Q: The target is a GDSL family lipase from Alphaproteobacteria: MTELRVCFIGDSLVLGTGDDEFLGWPGRIIKNERKAGHDVTLYNTGIRGDTTLMIEARWRAEAEARLPTENPCALVFSFGCNDMAMQDGILRNAPEDAVASARRMISDAKDWLPTLWIGPPPVNDDDMPFSSAPGRYRFMSSSRNLQLSEMFEDVADELGVPYLDLFTPLASNPEWPKHYIPGDGVHPRSGGYDIIAEQIVGWDAWRKWFDG

The starting design is a 94-residue minibinder: NRHLEKIAKIAKLAPQNPEAAKKAKKMLFELMDEVEKDVENEKSKEAIKKMKKKAKKKPPSLLYIQYVLYLLLVIIFDSKEEGKKIAEELFGLI

Predicted starting complex, target first:
Amino acid sequence: MTELRVCFIGDSLVLGTGDDEFLGWPGRIIKNERKAGHDVTLYNTGIRGDTTLMIEARWRAEAEARLPTENPCALVFSFGCNDMAMQDGILRNAPEDAVASARRMISDAKDWLPTLWIGPPPVNDDDMPFSSAPGRYRFMSSSRNLQLSEMFEDVADELGVPYLDLFTPLASNPEWPKHYIPGDGVHPRSGGYDIIAEQIVGWDAWRKWFDG
Amino acid sequence: NRHLEKIAKIAKLAPQNPEAAKKAKKMLFELMDEVEKDVENEKSKEAIKKMKKKAKKKPPSLLYIQYVLYLLLVIIFDSKEEGKKIAEELFGLI
């Protein structure tokens, strides 16, 4: 039996946008570990629409408020999809700026607590643009998400932080695109969060926190 | 640059079907070996070695092959701007 308090940090995909069960993948993986008898706590700090730079500005204070020094704690990050969105004719963040922000954030995190990092998924390119509000259009791209994920993985290797390439298995799974919210282009429904959760529960770096 | 013909061949082959993508990935490894031998810069040689290690673990997907071709173009021309320009001309994505 493992005791652990986990803070999940990221964007709408960490939050679980589109999941009628209101668990997202963080709730699903934590539920899995609680069913196995572990005393695990979930703090979800995902914010819809946040880029890497926006998350960098807030994550440490939010995590510190939730994670006491007296208890075993850990951090799980996932972000990048919102950086690679074209809005008003420009990328919300240049890839180099997103990578620099991620390097600072993950370097800080790994020096503080056990840290895991999960990359951005593909999007439904055929349903672009994504619209979060009238007149606001974001053109996301699986190609740009792949580029960013590869750059993030290189940073994770440099820092010695485990990185899960979520893009590749989702892009190769014919069941994955069936779960996109129709007309949304970005967010899956509950079945898609099931698929994401399966990738993470089976990931050796996540297992190491609970199985030994 | 003498590598451009092979890059163009790979770019044309990779999108045709799954078997062509497998062949394109094999040609991509041959290309990475050739570029590694030709570049003088040790940092570029090391970058290509890392690319080969990583690519062995990835499936022969169109997007991944195009990404590696883009990285090779940046190395060959020693310029992100030129590499991106040529990649856009060859396969329209970046």

How does it sit on the target?

A: All structures and binding effects here are model predictions, and experiments might show something different. The binder lies against a mostly helical, acidic patch. Its Lys54, in helix 3, forms salt bridges with the target's Glu150, Glu153 and Asp154, and its Lys58, in the following loop, with Glu150, Glu153 and Asp165. Binder Pro59 rests on target Thr168. From binder helix 4, Leu63 meets the target's Ser142, Ser143 and Phe167, Tyr64 meets Glu150, and Tyr67 meets Gln147 and Glu150. In helix 5, Lys80 pairs with target Glu96.

Q: What does the first step, R2K/S61A/K80E, do?

A: It is expected to enhance affinity, and is carried forward. In the binder's loop, Ser61 has no lasting contact, whereas Ala61 grazes the target's Thr168, Ala171 and Ser172. Position 80 gives up its salt bridge, and position 2 stays unengaged. Elsewhere, binder Lys50, Pro59 and Tyr64 gain contacts with target Asp154, Ser172 and Thr168 respectively, while Leu63 loses Ser143. No single replacement can take the credit.

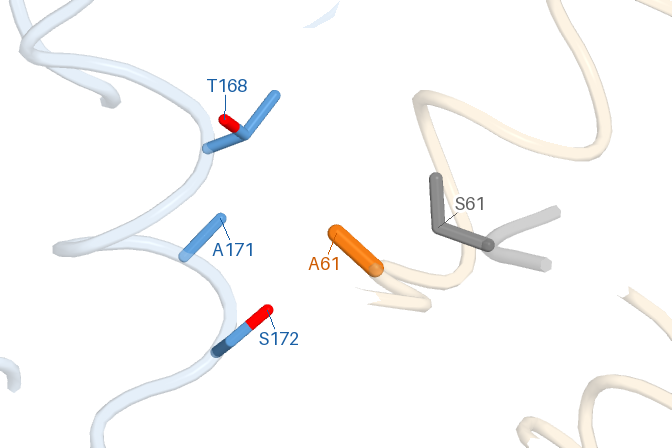
S61A, with the old side chain gray, the new one orange, and target Thr168, Ala171 and Ser172 blue. These views use one predicted model apiece and draw its polar contacts as dashes; only those that persist from model to model count as bonds in the text.

Q: What about K50Q/A61G/L93K?

A: This is expected to reduce affinity greatly, and is dropped. No reliable bound arrangement emerges. Glutamine lacks the charge that pairs Lys50 with target Asp154, glycine may loosen the loop, and lysine replaces a leucine that brushes target Ser143. Any of these could contribute.

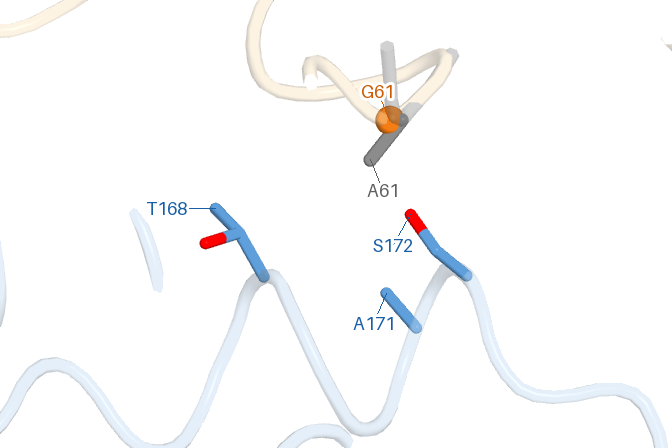
A61G, overlaid on the earlier pose, beside target Thr168, Ala171 and Ser172.

Q: And K25Y?

A: The replacement is expected to enhance affinity, and joins the best design so far. Neither lysine nor tyrosine at this helix 2 position keeps contact with the target, so the contacts do not explain the gain.

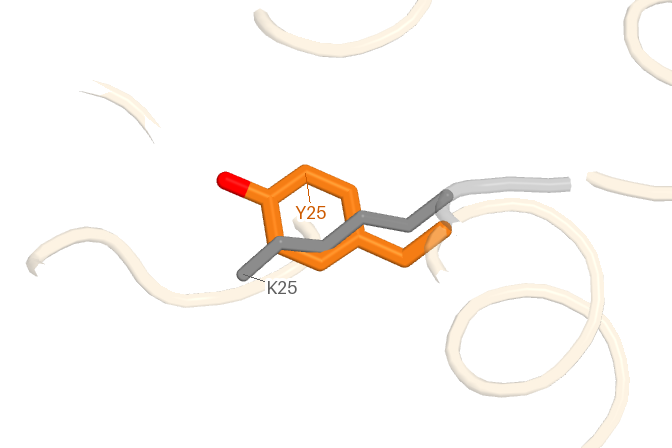
K25Y, with no target residue near enough to draw.

Q: How does K54Y fare?

A: It is expected to reduce affinity sharply, so Lys54 stays. The lysine bridges to the target's Glu150 and Asp154, hydrogen-bonds to the Glu150 backbone and lies against Glu153. With tyrosine, the binder cannot be placed with confidence, probably because a neutral ring cannot replace a positive charge among these carboxylates.

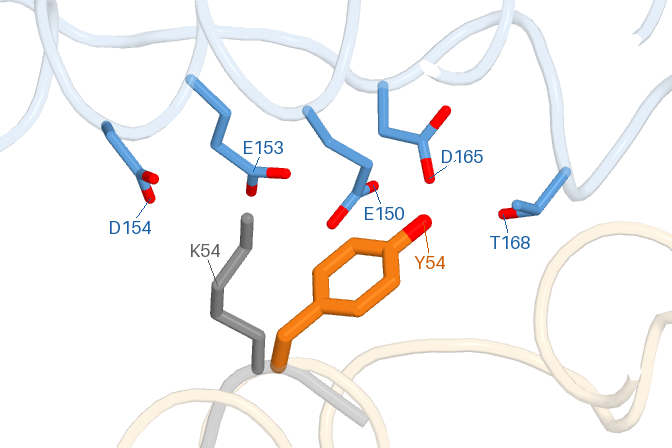
K54Y, overlaid on the earlier pose, near target Glu150, Glu153, Asp154 and Asp165.

Q: What about a smaller, polar side chain there, K54N?

A: That too is expected to reduce affinity greatly, and is discarded. The binding position is again uncertain. Asparagine can form hydrogen bonds but lacks lysine's reach and charge, which suggests that bulk alone does not account for the tyrosine result.

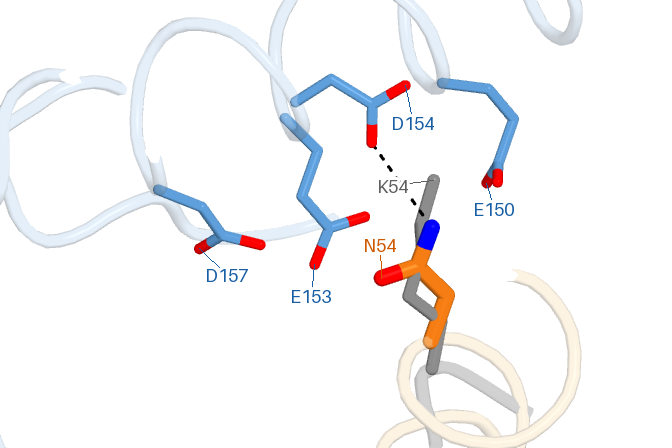
K54N near target Glu150, Glu153, Asp154 and Asp157.

Q: And the pair K54Y/I94V?

A: It is expected to reduce affinity steeply, and neither replacement is kept. Binder Ile94, at the chain's end, only skims target Ser143, and the variant has no dependable placement. K54Y alone does similar damage, so losing the lysine is the likely cause.

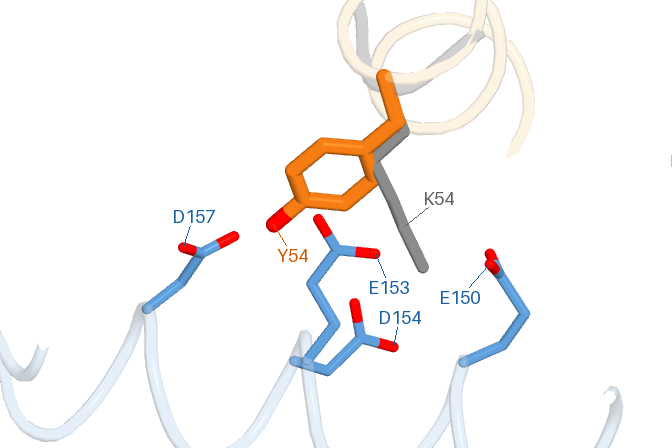
K54Y, overlaid on the earlier pose, near target Glu150, Glu153, Asp154 and Asp157.

Q: What happens with K58F/A61Y/Y67D?

A: This step is expected to reduce affinity severely, and is set aside. No convincing complex is predicted. Phenylalanine cannot make Lys58's salt bridges, and tyrosine adds bulk to the loop. Aspartate puts a negative charge where binder Tyr67 lies against target Leu146, Gln147 and Glu150. Repulsion is plausible, but the effects cannot be separated.

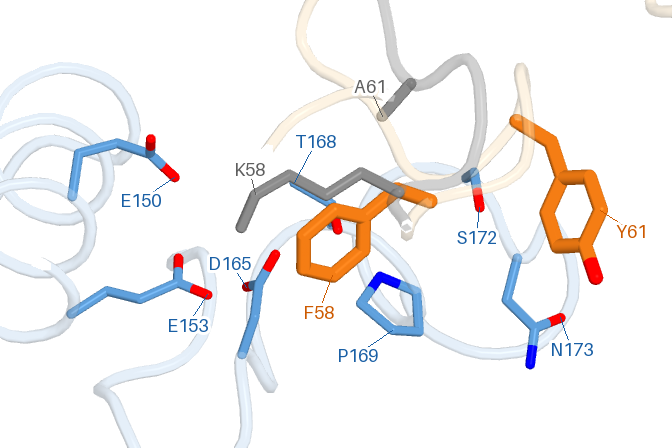
K58F/A61Y, overlaid on the earlier pose, near target Glu150, Glu153, Asp165, Thr168 and Ser172.

Q: What does Y64K do?

A: It is expected to reduce affinity strongly, so Tyr64 remains. In the best design so far, its ring rests on target Thr168, while the lysine variant finds no clear seat. Broad packing surface seems to matter more here than extra positive charge, even beside an acidic patch.

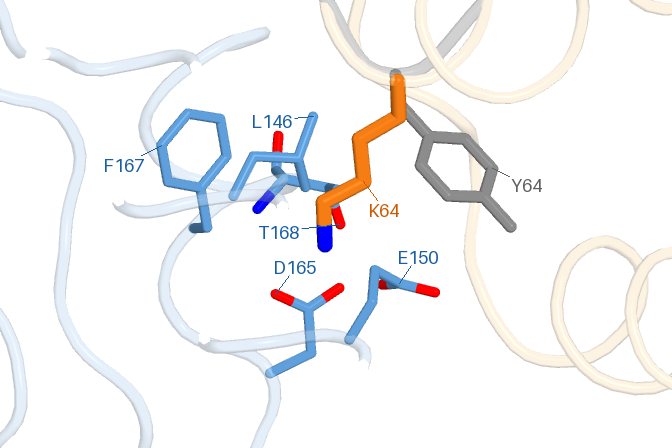
Y64K, overlaid on the earlier pose, near target Leu146, Glu150, Asp165, Phe167 and Thr168.

Q: And Y67R, one helical turn along?

A: Affinity is expected to stay about the same, and Tyr67 is retained. Arginine still lies against target Leu146 and Gln147, though no longer Glu150, and binder Lys54 loses its hydrogen bond to the Glu150 backbone. Arginine's long side chain may stand in for much of the ring's packing, but it gains no salt bridge.

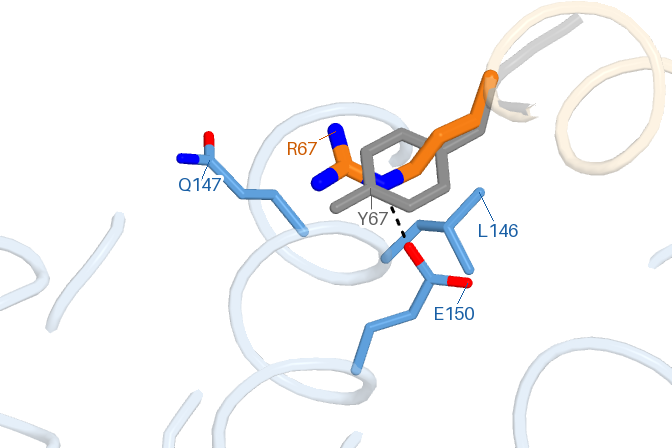
Y67R beside target Leu146, Gln147 and Glu150.

Q: How about K50R/L93N?

A: Together they are expected to enhance affinity, and both are adopted. By this stage binder Lys50 no longer holds a steady contact, whereas Arg50 lightly touches target Asp154. Asn93 gives up leucine's faint contact with target Ser143. Arginine's reach toward the acidic patch may help, but the contact is slight and neither replacement is tested alone.

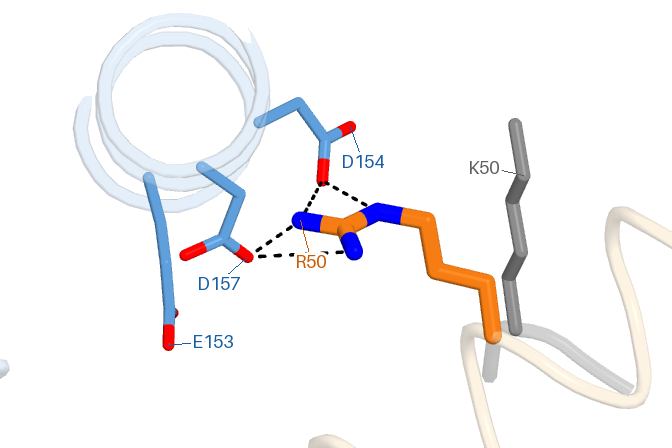
K50R near target Glu153, Asp154 and Asp157.

Q: What comes of K43D/R50E?

A: The pair is expected to reduce affinity greatly, and is rejected. Neither new helix 3 residue holds on to the target, so the touch on its Asp154 disappears. Binder Tyr64 also loses packing it now has against target Glu150, while Ala61 settles against target Ala171. These shifts are modest, so the likelier cause is longer-range repulsion after two positive charges turn negative.

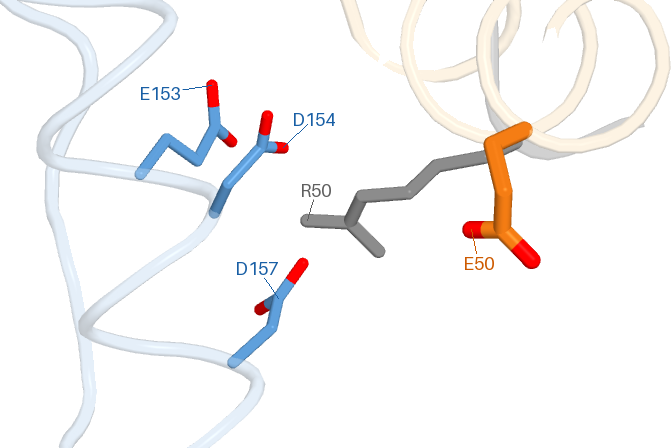
R50E near target Glu153, Asp154 and Asp157.

Q: And K54E?

A: Reversing this charge is expected to reduce affinity drastically, and the lysine stays. No trustworthy placement is found. Glutamate would face the target's Glu150, Glu153 and Asp154, presumably turning attraction into repulsion. Like tyrosine and asparagine, it lacks the positive charge this position appears to need.

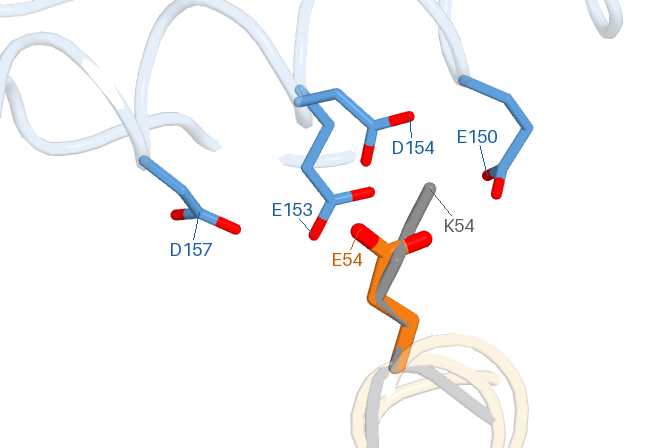
K54E, overlaid on the earlier pose, near target Glu150, Glu153, Asp154 and Asp157.

Q: What is the effect of K58R/A61I?

A: It is expected to reduce affinity, and is not carried forward. Arg58 keeps the salt bridges to target Glu150, Glu153 and Asp165 and the contact with Thr168, adding packing against Asp165. Ile61 presses on target Thr168 and Ser172, which alanine only grazes. Binder Lys54 gains a bridge to Glu153, but Tyr64 loses Thr168. The larger side chains may crowd that tyrosine aside; added contacts need not mean a better fit.

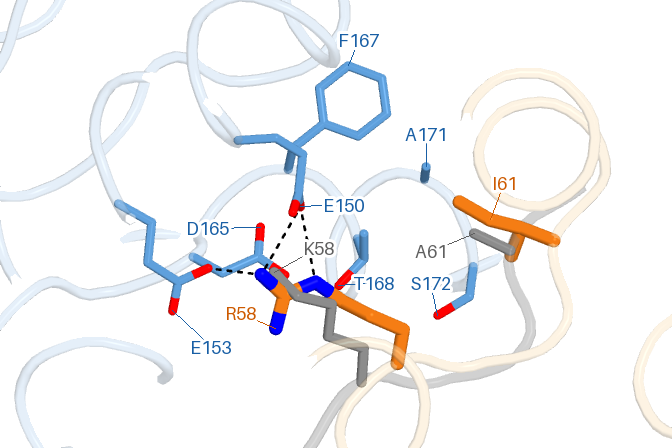
K58R/A61I near target Glu150, Glu153, Asp165, Thr168 and Ser172.

Q: What about P59G/A61N/L63A?

A: This combination is expected to reduce affinity heavily, and is dropped. The bound arrangement becomes uncertain. Glycine removes the proline ring that rests on target Thr168 and Ser172, alanine truncates the leucine that meets target Phe167, and asparagine makes position 61 larger and polar. Lost packing and a floppier loop are plausible causes, though their shares are unknown.

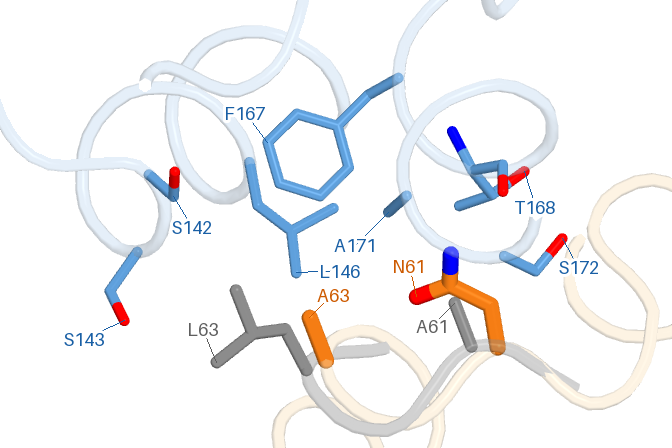
A61N/L63A, overlaid on the earlier pose, near target Ser142, Ser143, Phe167, Thr168 and Ser172.

Q: And K58A?

A: On its own, it is expected to reduce affinity greatly, so Lys58 is kept. The variant cannot be docked reliably. Alanine has neither the length nor the charge to pair with target Glu150, Glu153 and Asp165, suggesting that those bridges anchor the binder. That fits the milder loss in the step containing arginine here and the severe one in the step containing phenylalanine.

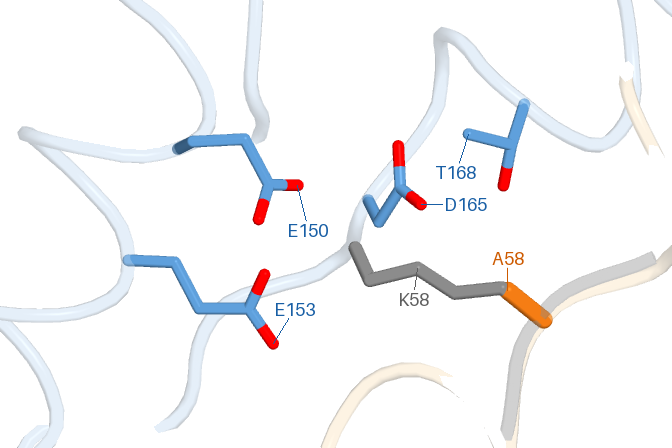
K58A, overlaid on the earlier pose, near target Glu150, Glu153, Asp165 and Thr168.

Q: Which design comes out best overall?

A: The one carrying R2K/K25Y/K50R/S61A/K80E/L93N. Together these replacements are expected to enhance affinity greatly over the start, and the interface is predicted with confidence. Its sequence is: NKHLEKIAKIAKLAPQNPEAAKKAYKMLFELMDEVEKDVENEKSKEAIKRMKKKAKKKPPALLYIQYVLYLLLVIIFDSEEEGKKIAEELFGNI

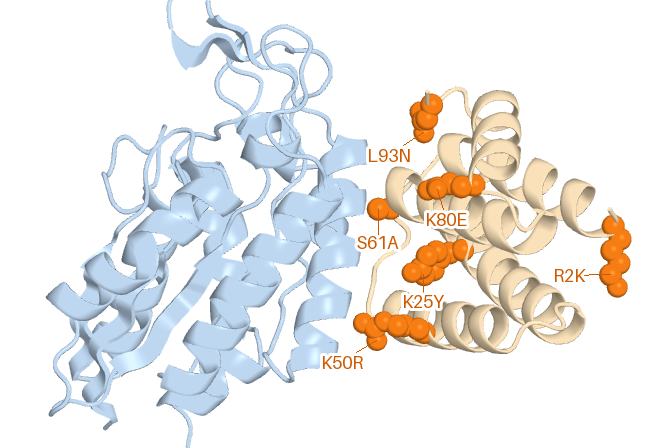
The final complex, with the target pale blue, the binder pale orange, and side chains changed from the start as orange spheres.

Q: So what does this target want from a binder?

A: The predictions favor long, positive side chains facing the target's Glu150, Glu153, Asp154 and Asp165, with lysine the best of those tried at binder positions 54 and 58. Beside them they favor close packing: binder Pro59 on target Thr168 and Ser172, Leu63 on Phe167, and Tyr64 on Glu150 and Thr168, although Pro59 and Leu63 are only replaced together. Position 67 accepts tyrosine or arginine against target Leu146 and Gln147. Alanine at 61 and arginine at 50 look suitable, on the evidence of combined replacements.

They argue against neutral or acidic residues at 54, neutral ones at 58, lysine at 64, and new negative charges along helix 3. More tentatively, they disfavor enlarging the loop's side chains or trimming away the packing at 59 and 63.